The nanobody followed here covers a patch made mostly of loops, edged by helices and strands, that mixes acidic side chains with flat rings and exposed backbone. That surface belongs to ATP phosphoribosyltransferase from a fungus of the Aspergillaceae, and the sequence may represent only one domain of the protein.

Target sequence: MSTSSAGPERYKLIFFVPLEHVEQCKEAVFATGAGCFPGGKYTKCCFQTQGQGQFLPSGGANPAIGAVGQLERVEEMKVEVMCVGRSIMLDAVRELIKAHPYEEVAYEVYRMEEV

Starting nanobody: DVQLVESGGGLVQPGGSLRLSCAASESTLGKYGMAWYRQGPGEQRELVAVIKSSGNTVYADSVKGRFTISRDNAKNMVYLLMSNLRPEDTAVYYCNRQKGSPWGQGTQVTVSS

Folding the sequences together gives this model.
Amino acid sequence: MSTSSAGPERYKLIFFVPLEHVEQCKEAVFATGAGCFPGGKYTKCCFQTQGQGQFLPSGGANPAIGAVGQLERVEEMKVEVMCVGRSIMLDAVRELIKAHPYEEVAYEVYRMEEV
Amino acid sequence: DVQLVESGGGLVQPGGSLRLSCAASESTLGKYGMAWYRQGPGEQRELVAVIKSSGNTVYADSVKGRFTISRDNAKNMVYLLMSNLRPEDTAVYYCNRQKGSPWGQGTQVTVSS
């Protein structure tokens, strides 16, 4: 089997951010090259959905909002961005964390199947 | 619990400036991010400015370039310098740690000609 090439791995970066800070986080993420489809015809691509996050801070927690023992509900934007290549994905996570208003940033990274 | 007392609000004309102050009862500023929030008439409380424990600052899109958050850990104070104020900045302003501490009474900012 030839080993001449394989396409770069693709990742889905998903993060959650208060509505008033979503554009700054998107800008930081896009500046790394995230959200660019192969072929270069579409850039700054994402899907976003407004929703309500929920958490219960427990003993020892340092929540960004709310109080220990009290269920909190917050309006957030869920943002999904494709990253082509591991280096872009790692850079996007790093820049997201810098731009995000919270000390502990809610984000997930999934590796996409080649189909 | 830490107690936070906001001050420095008032009536100001569009384009004006104000500096809000937040006094903390404990020396907690160096260990936690501190933030300013605001709540306008009939609106939900929104996160306006953050100074993280690292010293990094983050601002809501609507105030970026006009507001500056800062802190003085020696005095247990957090500040919000507001410049080029607009009518939509009218709100009660609150400071808090990003750890669900009890809210203070806030300080009213009114931007009106």

All structures and binding effects described here come from computation, and none has been measured at the bench. Each mutant is built on the best design so far, the baseline, and compared with it. Mutations always belong to the binder, and numbering runs sequentially along each chain, without an antibody numbering scheme.

## Mutant 1: K52W and K99S

In the binder's CDR2 loop, Lys52 hydrogen-bonds to the backbone of target Ile97 and His100 and rests against target Pro101. Its CDR3 residue Lys99 has no steady contact. What happens with K52W and K99S?

Result: The pair is predicted to diminish binding, and no reliable pose emerges. Lysine's slim, charged tip suits backbone carbonyls, and a bulky tryptophan probably cannot replace it, though K99S may contribute.

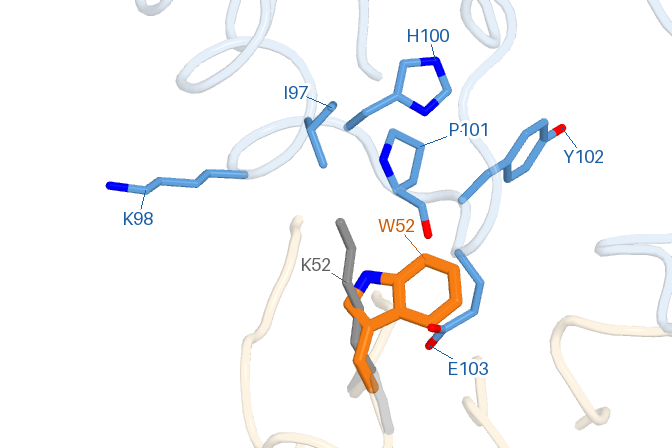
K52W overlaid on the baseline pose near target Ile97, His100 and Pro101, with the old side chain gray, the new one orange and target residues blue. Throughout, dashed lines are the polar contacts of just the one model drawn; the text counts only contacts that most of the models share.

## Mutant 2: K52Y, Y59P and G100T

Besides Lys52, this mutant changes CDR2's Tyr59, whose backbone hydrogen-bonds to target His21, and CDR3's Gly100, which grazes target Gly66 and Ala67. How do K52Y, Y59P and G100T fare?

Result: Computed binding goes down, again without a trustworthy pose. Losing the lysine is a plausible shared cause, but proline also restricts the backbone and removes its hydrogen-bond donor.

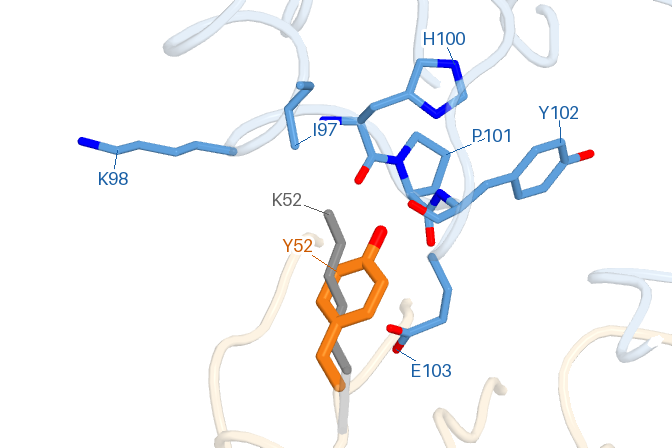
K52Y overlaid on the baseline pose near target Ile97, His100 and Pro101.

## Mutant 3: K99R and S101G

Neither Lys99 nor Ser101 in the binder's CDR3 touches the target steadily. What do K99R and S101G do?

Result: Together they are predicted to boost binding, and both enter the baseline. Arg99 lies against target Phe55 and Tyr102, while Gly101 makes no steady contact. Framework Asp61 trades a backbone hydrogen bond with target Glu20 for contact with target Gln24. Arginine's flat, charged end suits aromatic rings, a likely source of the gain, although glycine may help the loop bend.

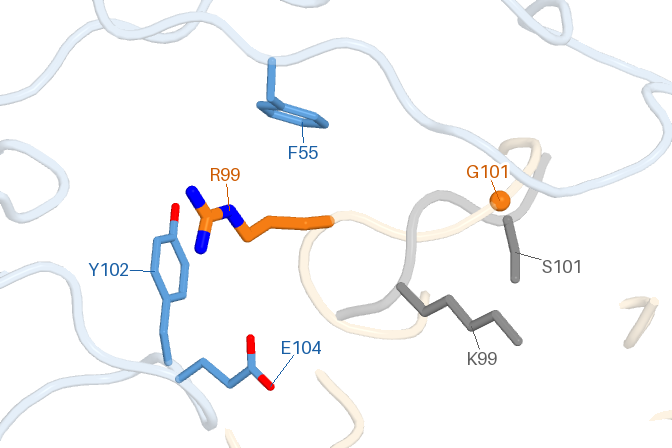
K99R and S101G near target Phe55, Tyr102 and Glu104, with the earlier binder overlaid on the mutant's pose.

## Mutant 4: K31D and G101S

The binder's Lys31, in CDR1, and Gly101 both lack lasting contacts. What follows from K31D, a charge reversal, with G101S, a return to serine?

Result: Computed binding goes down, so the baseline stays. Asp31 makes no steady contact, and Ser101 only brushes target Ala64. Binder Lys52 gains a hydrogen bond to the backbone of target Tyr102, while binder Asp61 leaves target Gln24. These small shifts offer no clear explanation.

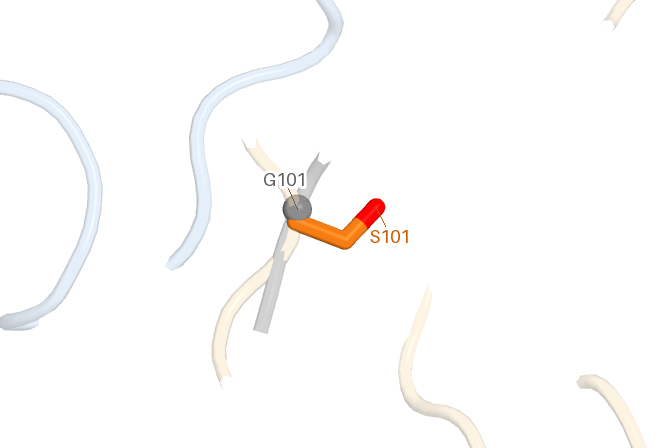
G101S, with no target residue close enough to be drawn.

## Mutant 5: S53G and P102E

CDR2's Ser53 hydrogen-bonds to target Glu103 through both backbone and side chain, and CDR3's Pro102 sits against target Pro63. Where do S53G and P102E lead?

Result: They are predicted to diminish binding sharply, leaving no dependable pose. Glycine removes a hydroxyl suited to the target's carboxylate, and glutamate puts charge at a nonpolar contact. Either could be responsible.

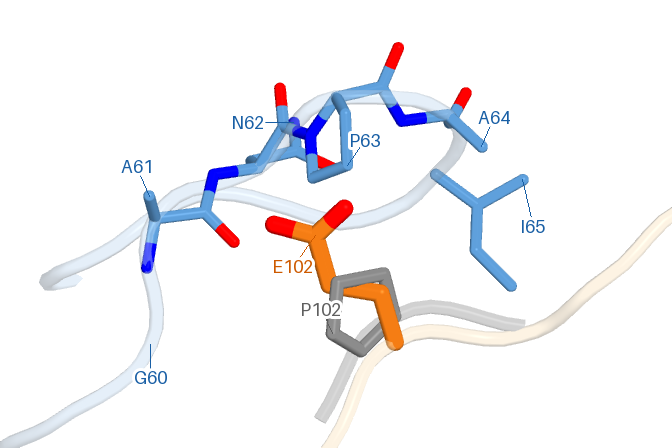
P102E overlaid on the baseline pose near target Pro63, Ala64 and Ile65.

## Mutant 6: G33L

Gly33, in the binder's CDR1, makes only glancing contact with target Glu103. What does G33L do by itself?

Result: Computed binding goes down steeply, and the pose becomes uncertain. Leucine is probably too large for the space beside that glutamate.

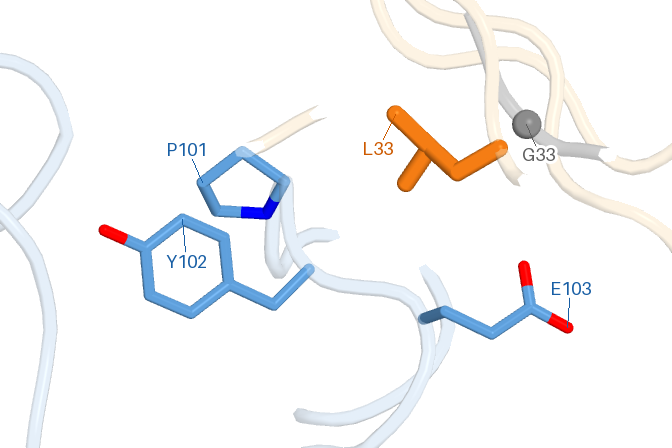
G33L beside target Pro101, Tyr102 and Glu103.

## Mutant 7: V50L and Y59Q

In CDR2, Val50 nestles against target Pro101, and the backbone of Tyr59 now hydrogen-bonds to target Gln24. How does the interface respond to V50L and Y59Q?

Result: The mutant is predicted to diminish binding greatly and has no reliable pose. Glutamine could in principle keep a backbone bond, so suspicion falls on the longer leucine crowding the proline, though neither mutation is tested alone.

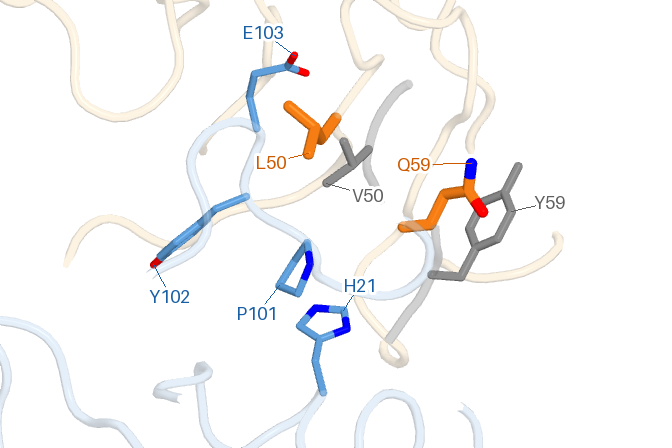
V50L and Y59Q near target His21 and Pro101.

## Mutant 8: S53L, Y59D and P102S

The binder's Ser53, Tyr59 and Pro102 meet target Glu103, Gln24 and Pro63, respectively. What comes of S53L, Y59D and P102S?

Result: Computed binding goes down. Leu53 keeps the backbone bond to target Glu103 but replaces the side-chain bond with packing. Asp59's backbone bonds to target His21, and Ser102 has no steady contact. In the framework, Leu47 loses its backbone bond to target Glu20, and Asp61 loses touch with target Gln24. The cost is plausibly spread across these losses.

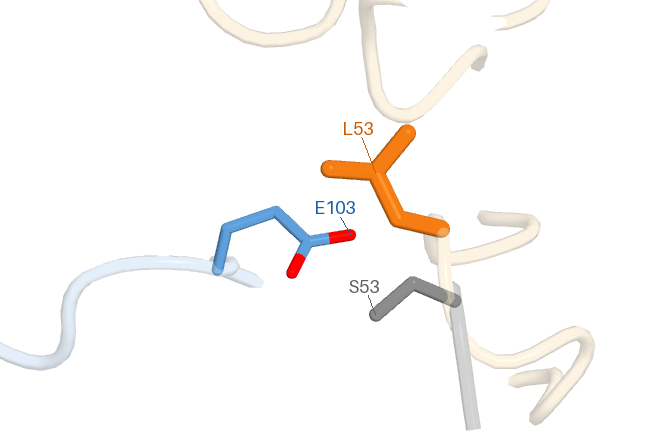
S53L next to target Glu103.

## Mutant 9: V50E and Y59A

Binder Val50 covers target Pro101, while binder Tyr59 holds target Gln24 through its backbone. What about V50E with Y59A?

Result: A large fall in computed binding comes with no credible pose. Burying a charge against a proline ring is likely costly, although the loss of tyrosine's bulk could also matter.

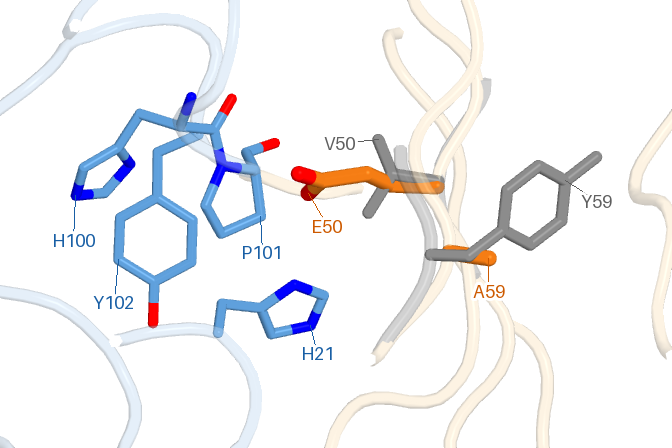
V50E and Y59A overlaid on the baseline pose near target His21, His100 and Pro101.

## Mutant 10: V58L, Q98Y and P102F

CDR2's Val58 touches target His100 and Pro101. CDR3's Gln98 hydrogen-bonds to the backbone of target Pro101 and Glu103 and leans on target Tyr102, while binder Pro102 meets target Pro63. What is the effect of V58L, Q98Y and P102F?

Result: The trio is predicted to diminish binding severely, and its pose is unresolved. All three side chains grow, so crowding is a reasonable guess, as is the loss of glutamine's hydrogen bonds.

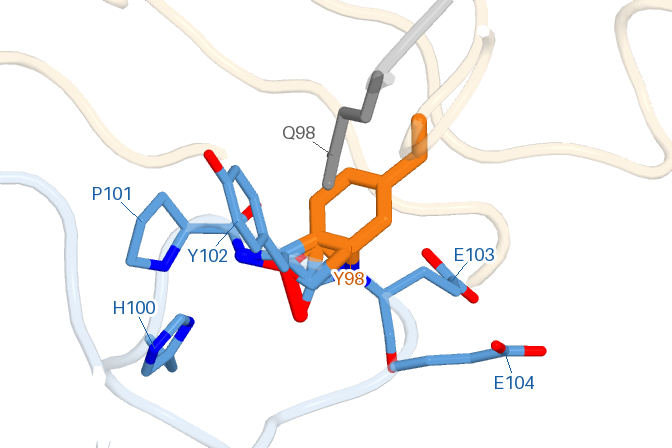
Q98Y beside the target stretch from His100 to Glu104.

## Mutant 11: Q98D

Binder Gln98 reaches the target backbone on either side of Tyr102 and touches that residue too. How does Q98D, shorter and negatively charged, compare?

Result: Computed binding goes up, and Asp98 joins the baseline. It keeps the contact with target Tyr102 and the bond to the backbone of target Glu103, but gives up the bond to target Pro101. Binder Arg99 gains a hydrogen bond to the backbone of target Glu104. The shorter side chain may let CDR3 settle better, outweighing repulsion from the target's nearby Glu103.

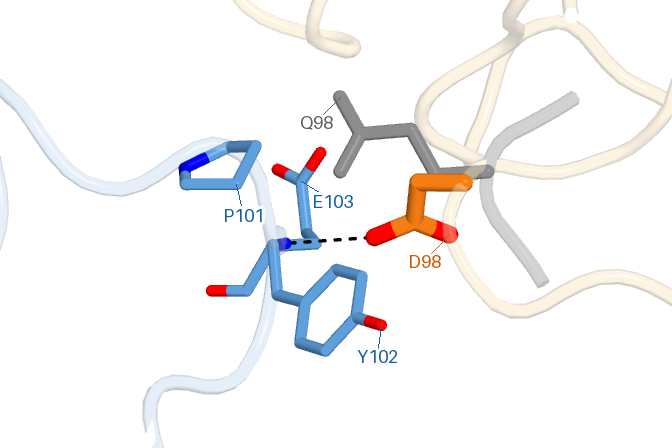
Q98D beside target Pro101, Tyr102 and Glu103.

## Mutant 12: R99L

Binder Arg99 now contacts target Phe55 and Tyr102 and bonds to the backbone of target Glu104. What happens when R99L puts a purely nonpolar side chain there?

Result: This single mutation is predicted to diminish binding substantially, with no convincing pose. Leucine lacks arginine's reach, charge and hydrogen-bond donors, which suggests that the site needs more than a greasy contact.

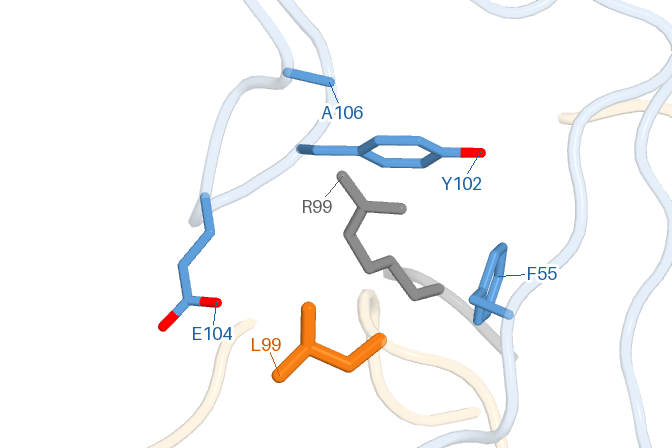
R99L overlaid on the baseline pose near target Phe55, Tyr102 and Glu104.

## Mutant 13: Y32N, S53T and Y59S

CDR1's Tyr32 skims target Glu103, binder Ser53 hydrogen-bonds to that same residue, and the backbone of binder Tyr59 bonds to target Gln24. How do Y32N, S53T and Y59S play out?

Result: The combination is predicted to boost binding and becomes the baseline. Thr53 retains serine's bonds and also packs against target Glu103. Asn32 and Ser59 behave like their predecessors, while framework Glu46 comes near the like-charged target Glu20. Threonine's extra methyl group is an appealing explanation, but it is not isolated here.

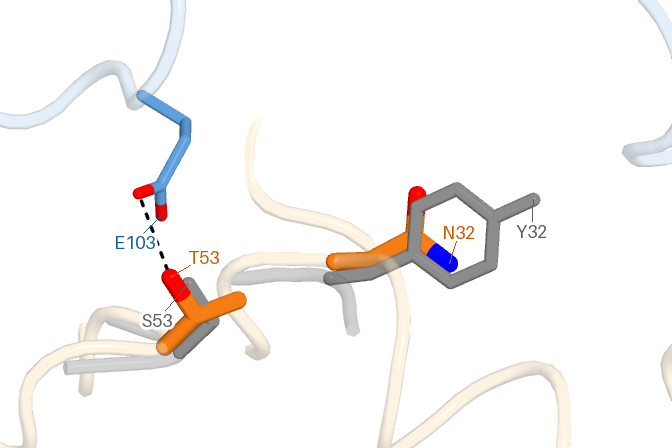
S53T and Y32N around target Glu103.

## Mutant 14: G33L and S59N

Binder Gly33 still only grazes target Glu103, and binder Ser59 makes the backbone bond to target Gln24. What do G33L and S59N do in this setting?

Result: Computed binding goes down a long way. Asn59 keeps the backbone bond, Leu33 presses on target Tyr102 and Glu103, and binder Lys52 gains contact with target Pro101. However, binder Leu47 and Asp98 both lose their packing against target Tyr102. Leucine seems to wedge in at its neighbors' expense, consistent with its showing in mutant 6.

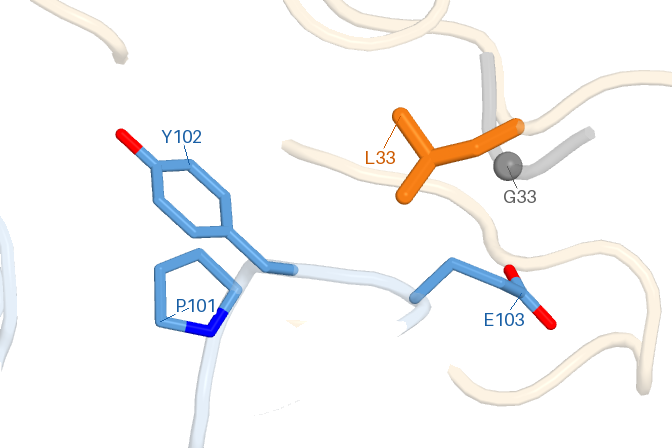
G33L near target Pro101, Tyr102 and Glu103.

## Mutant 15: T53S, V58I and G100S

Binder Thr53 grips target Glu103, binder Val58 touches target His100 and Pro101, and binder Gly100 lightly brushes target Phe55, Pro57 and Glu72. What changes with T53S, V58I and G100S?

Result: These mutations are predicted to diminish binding, and the pose shifts. Ile58 extends to target Ala99, Ser100 meets target Glu72, and binder Lys52 and Asn56 gain hydrogen bonds to the target backbone. But Ser53 no longer packs on target Glu103, and binder Asp98 loses its hold on target Tyr102 and Glu103. The added contacts apparently fail to repay those losses.

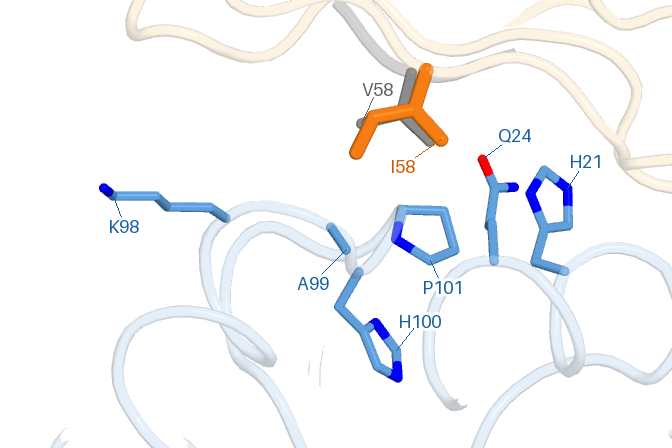
V58I near target Ala99, His100 and Pro101.

## Mutant 16: T53S and G101S

Binder Thr53 both bonds to and packs against target Glu103, while binder Gly101 skirts target Pro57 and Glu72. What if T53S and G101S restore both original serines?

Result: Computed binding goes down markedly. Ser53 keeps the hydrogen bonds without the packing, and Ser101 makes only faint contacts. Despite a few gains elsewhere, binder Arg99 loses its bond to target Glu104, and binder Asp61 leaves target Gln24. Along with mutant 4, this hints that glycine at 101 helps shape CDR3, though T53S may share the blame.

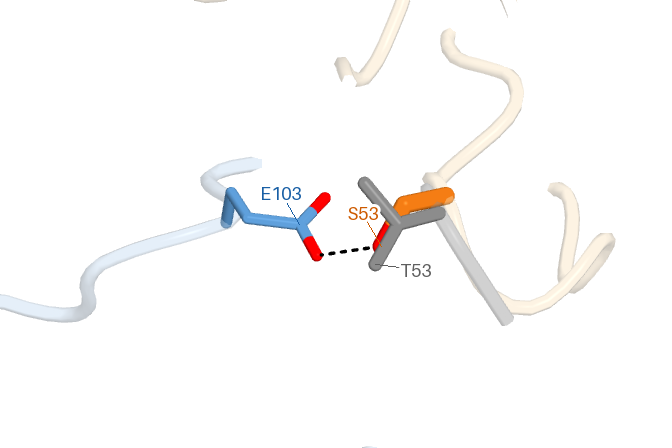
T53S beside target Glu103.

## Mutant 17: G33A and S59Y

Binder Gly33 sits at the edge of contact with target Glu103, and the backbone of binder Ser59 bonds to target Gln24. What do G33A and S59Y bring?

Result: Computed binding goes up, and both mutations are kept. Ala33 packs against target Glu103, Tyr59 preserves the backbone bond, and binder Asp98 no longer has its charge close to target Glu103. A methyl group plausibly fills a space that leucine overfills, although the restored tyrosine may contribute.

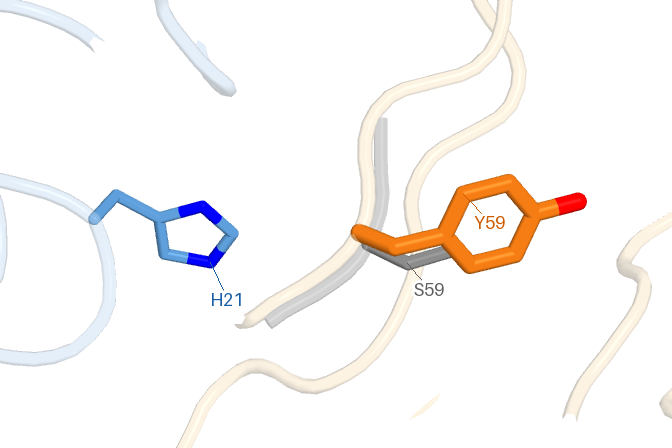
S59Y near target His21.

## What this target wants

Mutant 17 is the best design overall, with a confidently modelled interface and a large predicted gain in binding over the start. It carries Y32N, G33A, S53T, Q98D, K99R and S101G.

Final nanobody: DVQLVESGGGLVQPGGSLRLSCAASESTLGKNAMAWYRQGPGEQRELVAVIKTSGNTVYADSVKGRFTISRDNAKNMVYLLMSNLRPEDTAVYYCNRDRGGPWGQGTQVTVSS

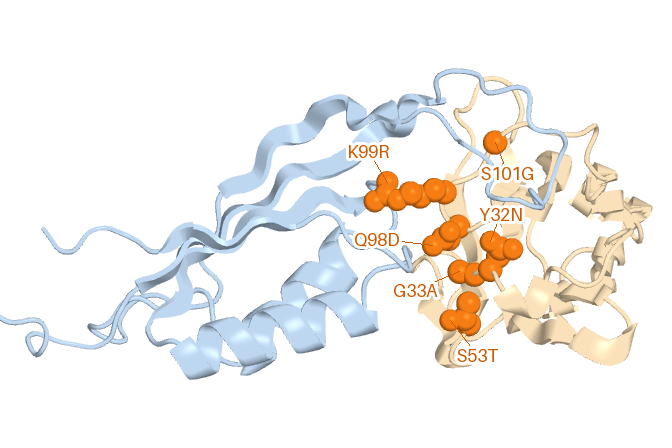
The whole final complex, with the target pale blue, the binder pale orange and side chains that differ from the start as orange spheres.

The predictions favor a close fit around the target loop from His100 to Glu104. The clearest preferences are for binder Arg99, which spans target Phe55 and Tyr102 and bonds to the backbone beyond, and for a short aspartate at binder position 98. Around target Glu103, they favor a small alanine at binder position 33 and threonine's hydroxyl and methyl at 53, though both arrive with other mutations.

The favored designs also keep binder Lys52 against the target backbone, compact valines at 50 and 58 over target Pro101, and Gly101 and Pro102 in CDR3. Binder Leu47 and position 59 hold target Glu20, His21 and Gln24 through backbone bonds, and position 59 accepts either serine or tyrosine.

The predictions argue most directly against leucine at binder positions 33 and 99. With less certainty, they disfavor aromatic rings at 52 or 98, extra length or charge at 50, and serine at 101. On this surface, a new contact appears useful only when it leaves the neighboring ones in place.